# Side-chain replacements in a nanobody against an Ornithobacterium rhinotracheale protein

The target was the secretion system C-terminal sorting domain-containing protein of *Ornithobacterium rhinotracheale*, possibly just one domain of it.

Target sequence: MKKYLLVLLLAIAYMHAESFGDFQRSEAVGCQSFENKIDQDRVKLSPNPAVDSFKVYVEDGEEIKGITIYSILGSVVFNKEVSSKSKKSIEINISNLKKGKYLVKVFFADNSSEVKPLIKQ

Starting nanobody sequence: QVQLVESGGGLVQAGGSLRLSCAASGNLLRNYIMGWYRQTPGSQRELVATIFLGRGRYAGNTNYVDSVKGRFTISGDNAKNTVYLQMSSLKPEDTAVYYCNLISFGLDSEPTRDYWGQGTQVTVSS

Backbone model:
């Protein structure tokens, strides 16, 4: 399966392997619980290219808490807290954006994030 | 692979100042957005400030959340792949773990990557 699941299990595993003694979480420094993912498919954007709107589709078991959109020059053009709880997708209106490439940053409930490119036509 | 190292957090009295630093190391694309997010227990990470860093530009587009405008200043040093957050007029409400973030991207079909630091605690006492 995925290596990052193993890293998450290492964070949980010092509860198992160390059996809850006075082992401090800081002593588990070999755990890579914040390892950045290379395979970024927890969400999908569609349509892309988009005209006036697009949807952020969320994989089963994932929960989105926020979406930020950057222009390629770094301006924040959209920033909202959202809730995808019990929803499969979230629609974002971009009718007011100029044509071009954007970076869509999606925040998850586990404090991780994923960034996907979006083309606005 | 990119790694981010934050420094400069600590305990300060209300009205005081702190300067956070975040140094990026590893293979970066030519363009990246760096910045700071903060989080209190039980809440989601919130944007604090970001800055665009690209070739030949030392002062890029900056963004700030309204609650820190006029008190916090983000700046970058492209030669060192480092951003700074100068925090002034600190309030107890600014108490949080501050996380550095970096989005590395290209202008064409190059992959976009998103990196986080481990966080640095800022505590503002009244």
């Amino acid at each position: 399966m995925k290596k990052y699941l193993l890293v998450l299990l290492l964070a949980i595993a010092y509860m198992h392997a160390e059996s809850f003694g006075d082992f401090q979480r800081s002593e588990a420094v070999g755990c890579q619980s914040f390892e950045n993912k290379i395979d970024q498919d927890r969400v999908k954007l569609s349509p892309n290219p988009a005209v006036d709107s697009f949807k952020v589709y969320v994989e089963d078991g994932e929960e989105i808490k926020g979406i930020t959109i950057y222009s390629i020059l770094g301006s924040v053009v959209f920033n909202k807290e959202v809730s995808s709880k019990s929803k499969k997708s979230i629609e974002i209106n971009i009718s007011n954006l100029k044509k071009g490439k954007y970076l869509v940053k999606v925040f998850f409930a586990d404090n991780s994030s994923e960034v996907k490119p979006l083309i606005k036509q | 692979q990119v790694q981010l190292v934050e420094s400069g957090g600590g305990l300060v009295q209300a009205g005081g100042s702190l300067r956070l630093s975040c140094a990026a190391s590893g293979n970066l694309l030519r363009n990246y957005i760096m910045g700071w997010y903060r989080q209190t227990p039980g809440s989601q990470r919130e944007l604090v400030a970001t800055i665009f860093l690209g070739r030949g530009r030392y002062a890029g587009n900056t963004n700030y959340v309204d609650s820190v405008k006029g008190r916090f200043t983000i700046s970058g040093d492209n030669a060192k792949n480092t951003v700074y957050l100068q925090m002034s007029s600190l309030k107890p409400e600014d108490t949080a773990v501050y996380y550095c973030n970096l989005i590395s991207f290209g202008l064409d079909s190059e992959p976009t990557r998103d990196y986080w630091g481990q966080g640095t605690q800022v505590t503002v006492s009244s």

Numbering is sequential along each chain, without an antibody scheme. All structures and outcomes were computed, and none was measured experimentally.

The site comprised several target strands and a loop, Ile72 to Val76. The binder met it with both its framework and its three complementarity-determining regions (CDRs).

## Round 1: Phe52 to Gly, Ile103 to Leu, Tyr115 to Gly

In the binder's CDR2, Phe52 rested against target Leu73 and Gly74. In its CDR3, Ile103 touched target Tyr70 and Val115, while Tyr115 touched target Asn36. The triple replacement ranked far below the starting design. No reliable binding pose emerged. Losing the ring at position 52 may have contributed, but no replacement was isolated.

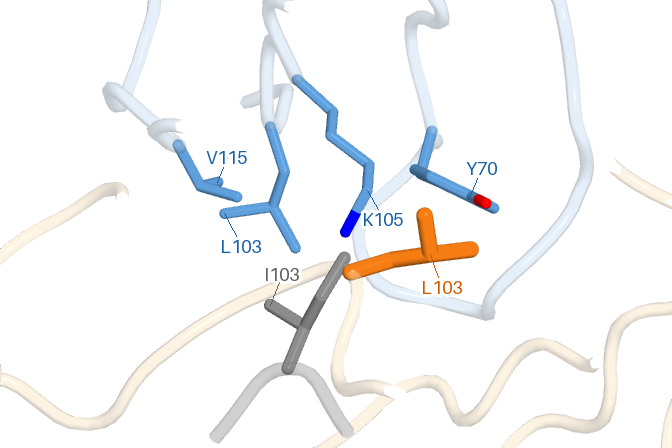
Binder Ile103 (gray) to Leu (orange), overlaid on the earlier pose, with target Tyr70, Leu103, Lys105 and Val115 (blue). Dashes in these pictures mark polar contacts in a single prediction; the text counts only contacts that most of the models share.

## Round 2: Gly106 to Trp

The backbone of binder Gly106, in CDR3, hydrogen-bonded to target Lys101. Tryptophan was predicted to be deleterious. The bond survived, and the shifted pose added contacts, including binder Leu47 against target Val76, so the contacts did not explain the decline.

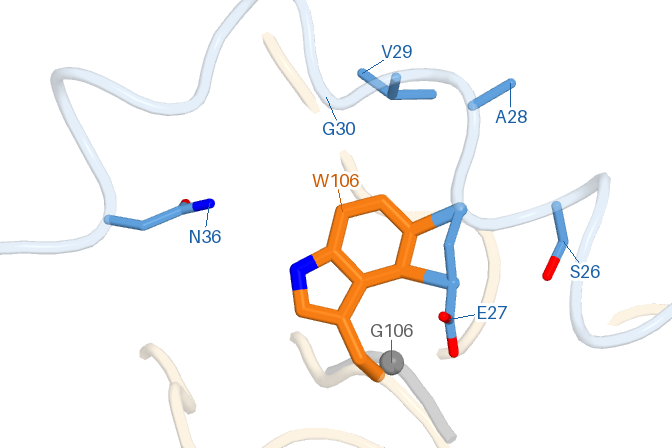
Binder Gly106 to Trp in the new pose, with target Ser26 through Gly30 and Asn36.

## Round 3: Phe52 to Trp, Asp108 to Asn, Asp114 to Asn

Binder Phe52 lay on the target loop, and the backbone of binder Asp108 bonded to target Lys101. Binder Asp114, also in CDR3, formed a salt bridge with target Lys105 and contacted target Ser113 and Val115. The variant scored far below the running best and could not be placed with confidence. Crowding at the loop and loss of the charge pair were both plausible causes.

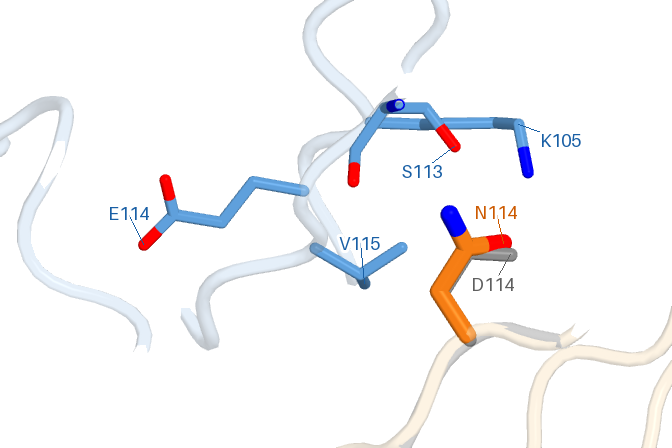
Binder Asp114 to Asn, overlaid on the earlier pose, with target Lys105, Ser113, Glu114 and Val115.

## Round 4: Tyr115 to Val

Binder Tyr115 leaned on target Asn36. Valine was predicted to be neutral and was not kept. The pose shifted and valine found no lasting partner, suggesting that this contact was dispensable.

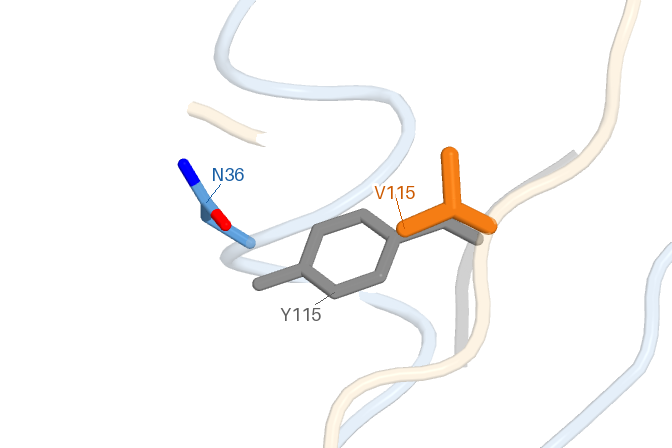
Binder Tyr115 to Val, with target Asn36.

## Round 5: Ile33 to Leu

Binder Ile33, in CDR1, sat against target Tyr70 and Gly74. With leucine, the modelled interaction became much weaker. Leucine touched only target Gly74, and in the shifted pose binder Asn61 and Asn63 each lost a hydrogen bond to the target loop's backbone, although other bonds formed. Since the two side chains are isomers, branching probably mattered more than size.

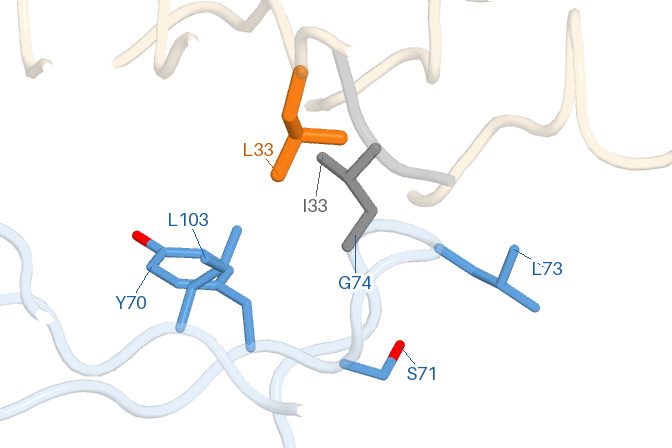
Binder Ile33 to Leu, with target Tyr70, Ser71, Leu73, Gly74 and Leu103.

## Round 6: Ile103 to Gly, Arg113 to Leu, Tyr115 to Ser

Within the binder's CDR3, Ile103 contacted target Tyr70 and Val115, Arg113 had no consistent partner, and Tyr115 met target Asn36. This combination ranked much lower and gave no dependable pose. Glycine probably left a gap in the hydrophobic packing, though the other replacements could have contributed.

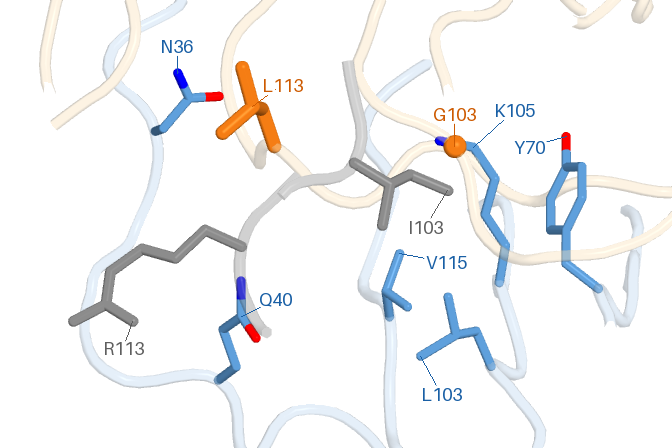
Binder Ile103 to Gly and Arg113 to Leu, overlaid on the earlier pose, with target residues including Gln40, Tyr70 and Val115.

## Round 7: Thr112 to Val

Binder Thr112, in CDR3, touched target Val115. The replacement was predicted to be beneficial, and the variant became the running best. Valine reached both Leu103 and Val115 of the target. Binder Asp108 also gained a salt bridge to target Lys101, and binder Glu110 met target Pro117. Exchanging a hydroxyl for a methyl group likely suited this nonpolar patch while preserving shape.

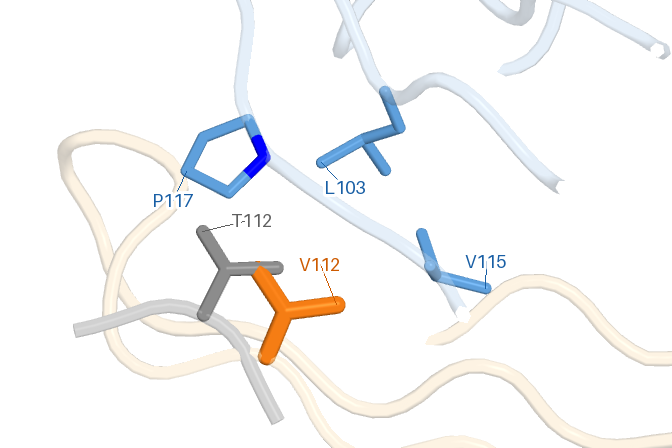
Binder Thr112 to Val, with target Leu103, Val115 and Pro117.

## Round 8: Arg113 to Tyr

Binder Arg113 now lay against target Ile38. Tyrosine scored about level with the running best and was not retained. It only grazed target Gln40, so the arginine contact apparently contributed little.

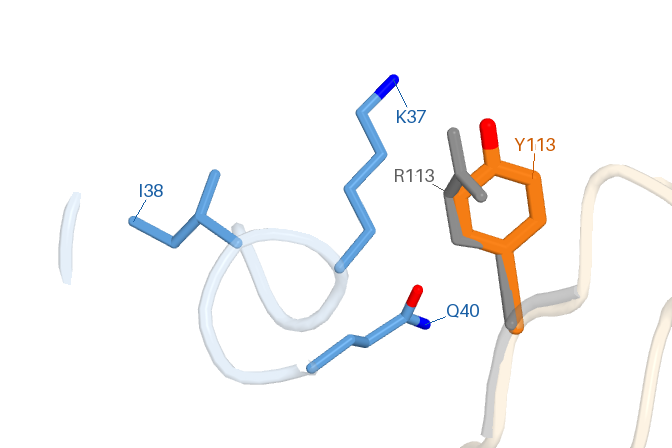
Binder Arg113 to Tyr, with target Lys37, Ile38 and Gln40.

## Round 9: Phe52 to Val

Binder Phe52 covered target Leu73 and Gly74. Valine was expected to hurt considerably. It scarcely reached either residue, and binder Glu110 lost contact with target Pro117. Although hydrophobic, valine was probably too short.

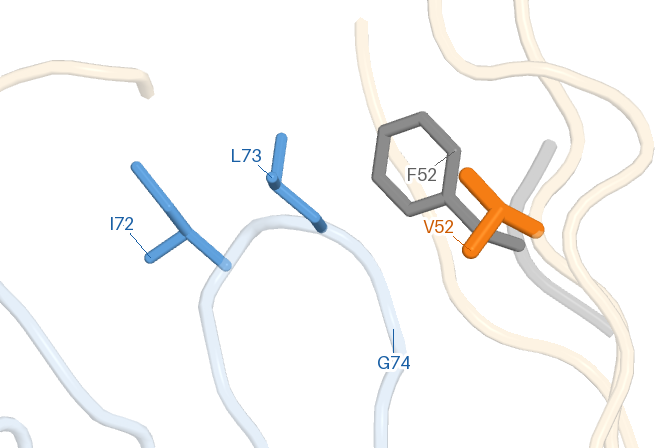
Binder Phe52 to Val, with target Ile72, Leu73 and Gly74.

## Round 10: Phe52 to Leu, Arg57 to Val, Arg113 to Tyr

Binder Phe52 touched target Leu73 and Gly74, binder Arg57 in CDR2 had no regular contact, and binder Arg113 met target Ile38. Together the replacements ranked higher, and all three were carried forward.

Leucine kept contact with target Leu73, while neither other new residue engaged the target consistently. Binder Gln44 and Tyr58 lost contacts with target Glu81 and Leu73, respectively. The contacts therefore left the gain unexplained, and no single replacement could be credited.

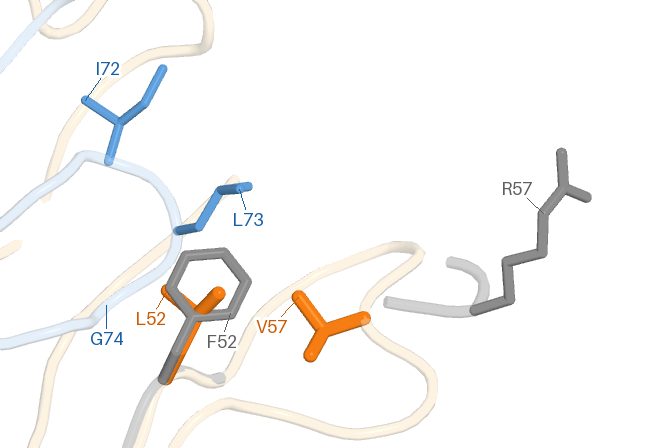
Binder Phe52 to Leu and Arg57 to Val in the new pose, with target Ile72, Leu73 and Gly74.

## Round 11: Leu52 to Asp

Binder Leu52 rested on target Leu73. Aspartate made the modelled interaction far weaker. It merely brushed the loop, the pose moved, and binder Asn61 lost its hydrogen bond to target Ser75. A carboxylate is costly to remove from water and was probably a poor match for this nonpolar spot.

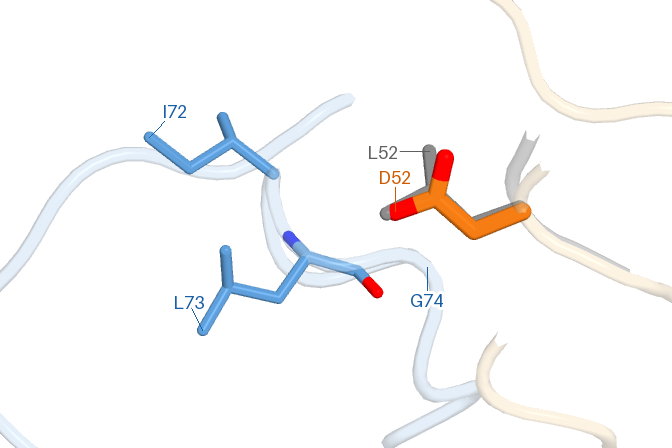
Binder Leu52 to Asp in the new pose, with target Ile72, Leu73 and Gly74.

## Round 12: Tyr32 to Asn, Leu53 to Val, Gly54 to Ala

None of these binder residues in CDR1 and CDR2 made a persistent target contact. The variant ranked alongside the running best and was set aside. The new residues made no such contact either, which likely explained the tolerance.

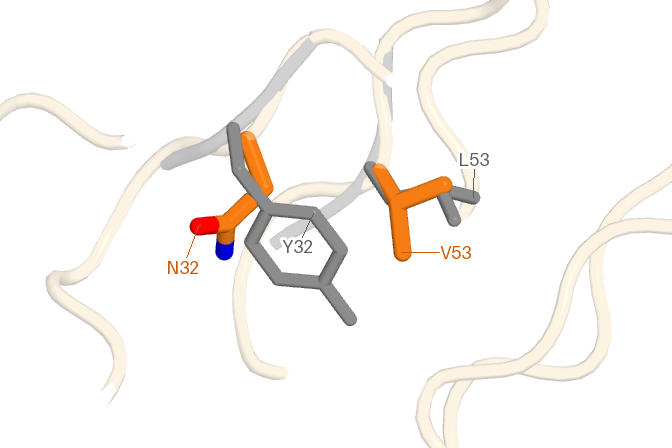
Binder Tyr32 to Asn and Leu53 to Val in the new pose, with no target residue near enough to draw.

## Round 13: Asn101 to Glu

Binder Asn101, in CDR3, hydrogen-bonded to target Lys105. Glutamate scored below the running best. It formed a salt bridge with that lysine, and binder Tyr37 gained a hydrogen bond to it. However, the pose shifted, and the lysine lost its salt bridge to binder Asp114 and its packing with binder Trp116. The new charge seemed to compete for a partner that was already well served.

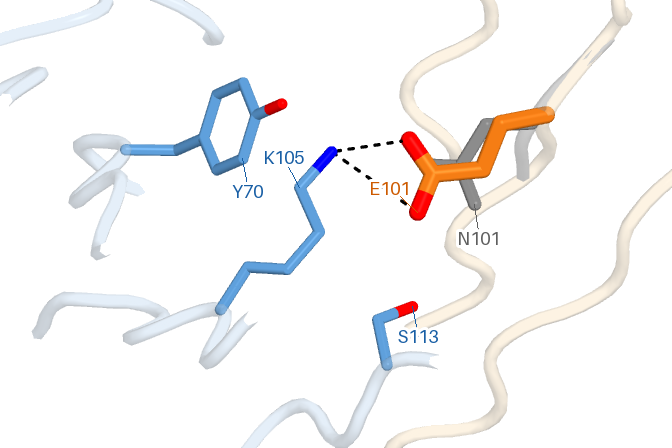
Binder Asn101 to Glu, with target Tyr70, Lys105 and Ser113.

## Round 14: Glu110 to Asp

In the running best, binder Glu110 of CDR3 had no stable target contact. Shortening it was predicted to be neutral, and glutamate stayed. Aspartate kept the charge and also lacked a partner, so presumably little changed.

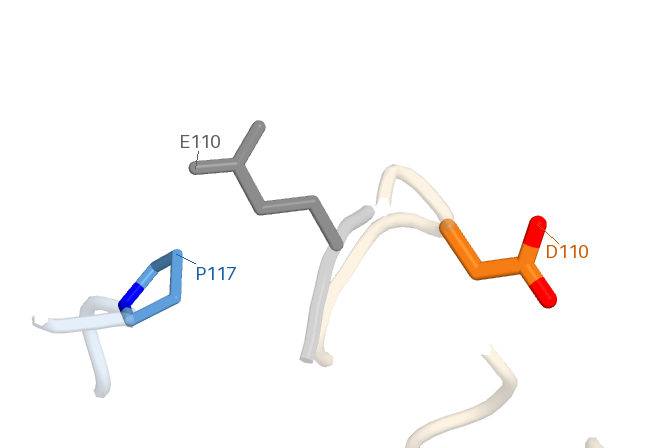
Binder Glu110 to Asp, with target Pro117.

## Round 15: Leu52 to Phe, Val112 to Thr, Tyr113 to Pro

Binder Leu52 touched target Leu73, binder Val112 touched target Leu103 and Val115, and binder Tyr113 had no lasting contact. The variant ranked far lower. In a shifted pose, phenylalanine regained target Gly74, threonine lost target Leu103, and binder Tyr37 no longer lay against target Lys105. Proline, also without a partner, may have distorted the backbone beside binder Asp114, but its effect could not be separated from the two reversions.

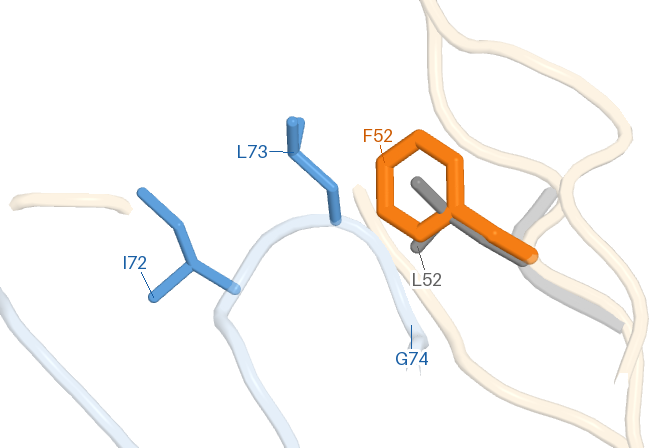
Binder Leu52 to Phe in the new pose, with target Ile72, Leu73 and Gly74.

## Round 16: Tyr32 to Asn, Gly106 to Arg, Glu110 to Asp

None of these binder residues held a steady contact in the running best. The combination was expected neither to help nor to hurt, and was not adopted. The pose moved, the backbones of binder Arg106 and Ser109 bonded to target Lys101, and binder Asp110 grazed target Lys101 and Pro117. As in round 2, added contacts did not guarantee a higher rank.

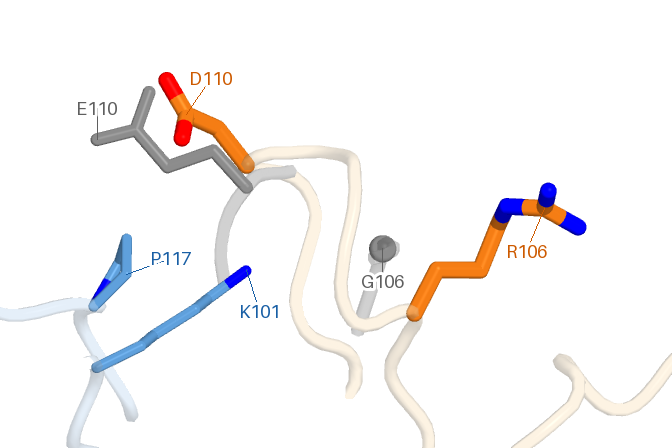
Binder Gly106 to Arg and Glu110 to Asp, with target Lys101 and Pro117.

## The final design

The overall best came from round 10 and ranked above the start, with a confidently predicted interface. It carried Phe52 to Leu, Arg57 to Val, Thr112 to Val and Arg113 to Tyr.

Final sequence: QVQLVESGGGLVQAGGSLRLSCAASGNLLRNYIMGWYRQTPGSQRELVATILLGRGVYAGNTNYVDSVKGRFTISGDNAKNTVYLQMSSLKPEDTAVYYCNLISFGLDSEPVYDYWGQGTQVTVSS

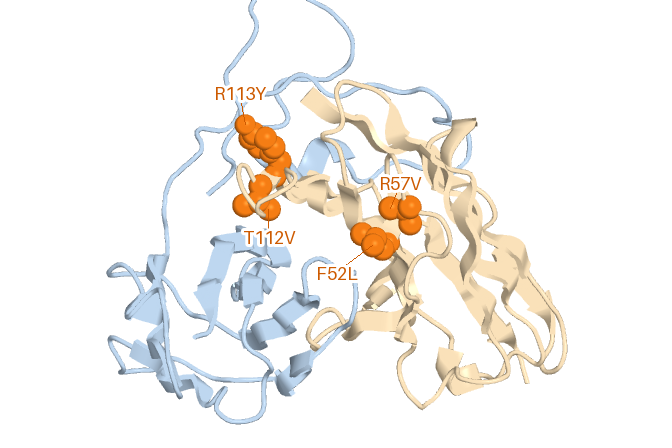
The final complex, with the target pale blue, the binder pale orange and the replaced side chains as orange spheres.

## What this target wants from a binder

The predictions favored closely fitted nonpolar side chains: binder Ile33 against target Tyr70, binder Val112 against target Leu103 and Val115, and leucine or phenylalanine at binder position 52 to reach target Leu73. Binder Ile103 and Phe105 completed this surface, although neither was tested alone.

They also favored keeping neutral Asn101 in the binder, where Asp114 supplied the salt bridge to target Lys105 and Tyr37 and Trp116 supplied aromatic packing. Binder Asn61 and Asn63, never replaced, hydrogen-bonded to the target loop.

Binder positions 32, 53, 54, 110, 113 and 115 tolerated at least one replacement. The predictions argued for avoiding leucine at 33, valine or aspartate at 52, glutamate at 101 and tryptophan at 106. Proline at 113 and replacements of binder Ile103 or Asp114 were suspect, but only on the evidence of combinations.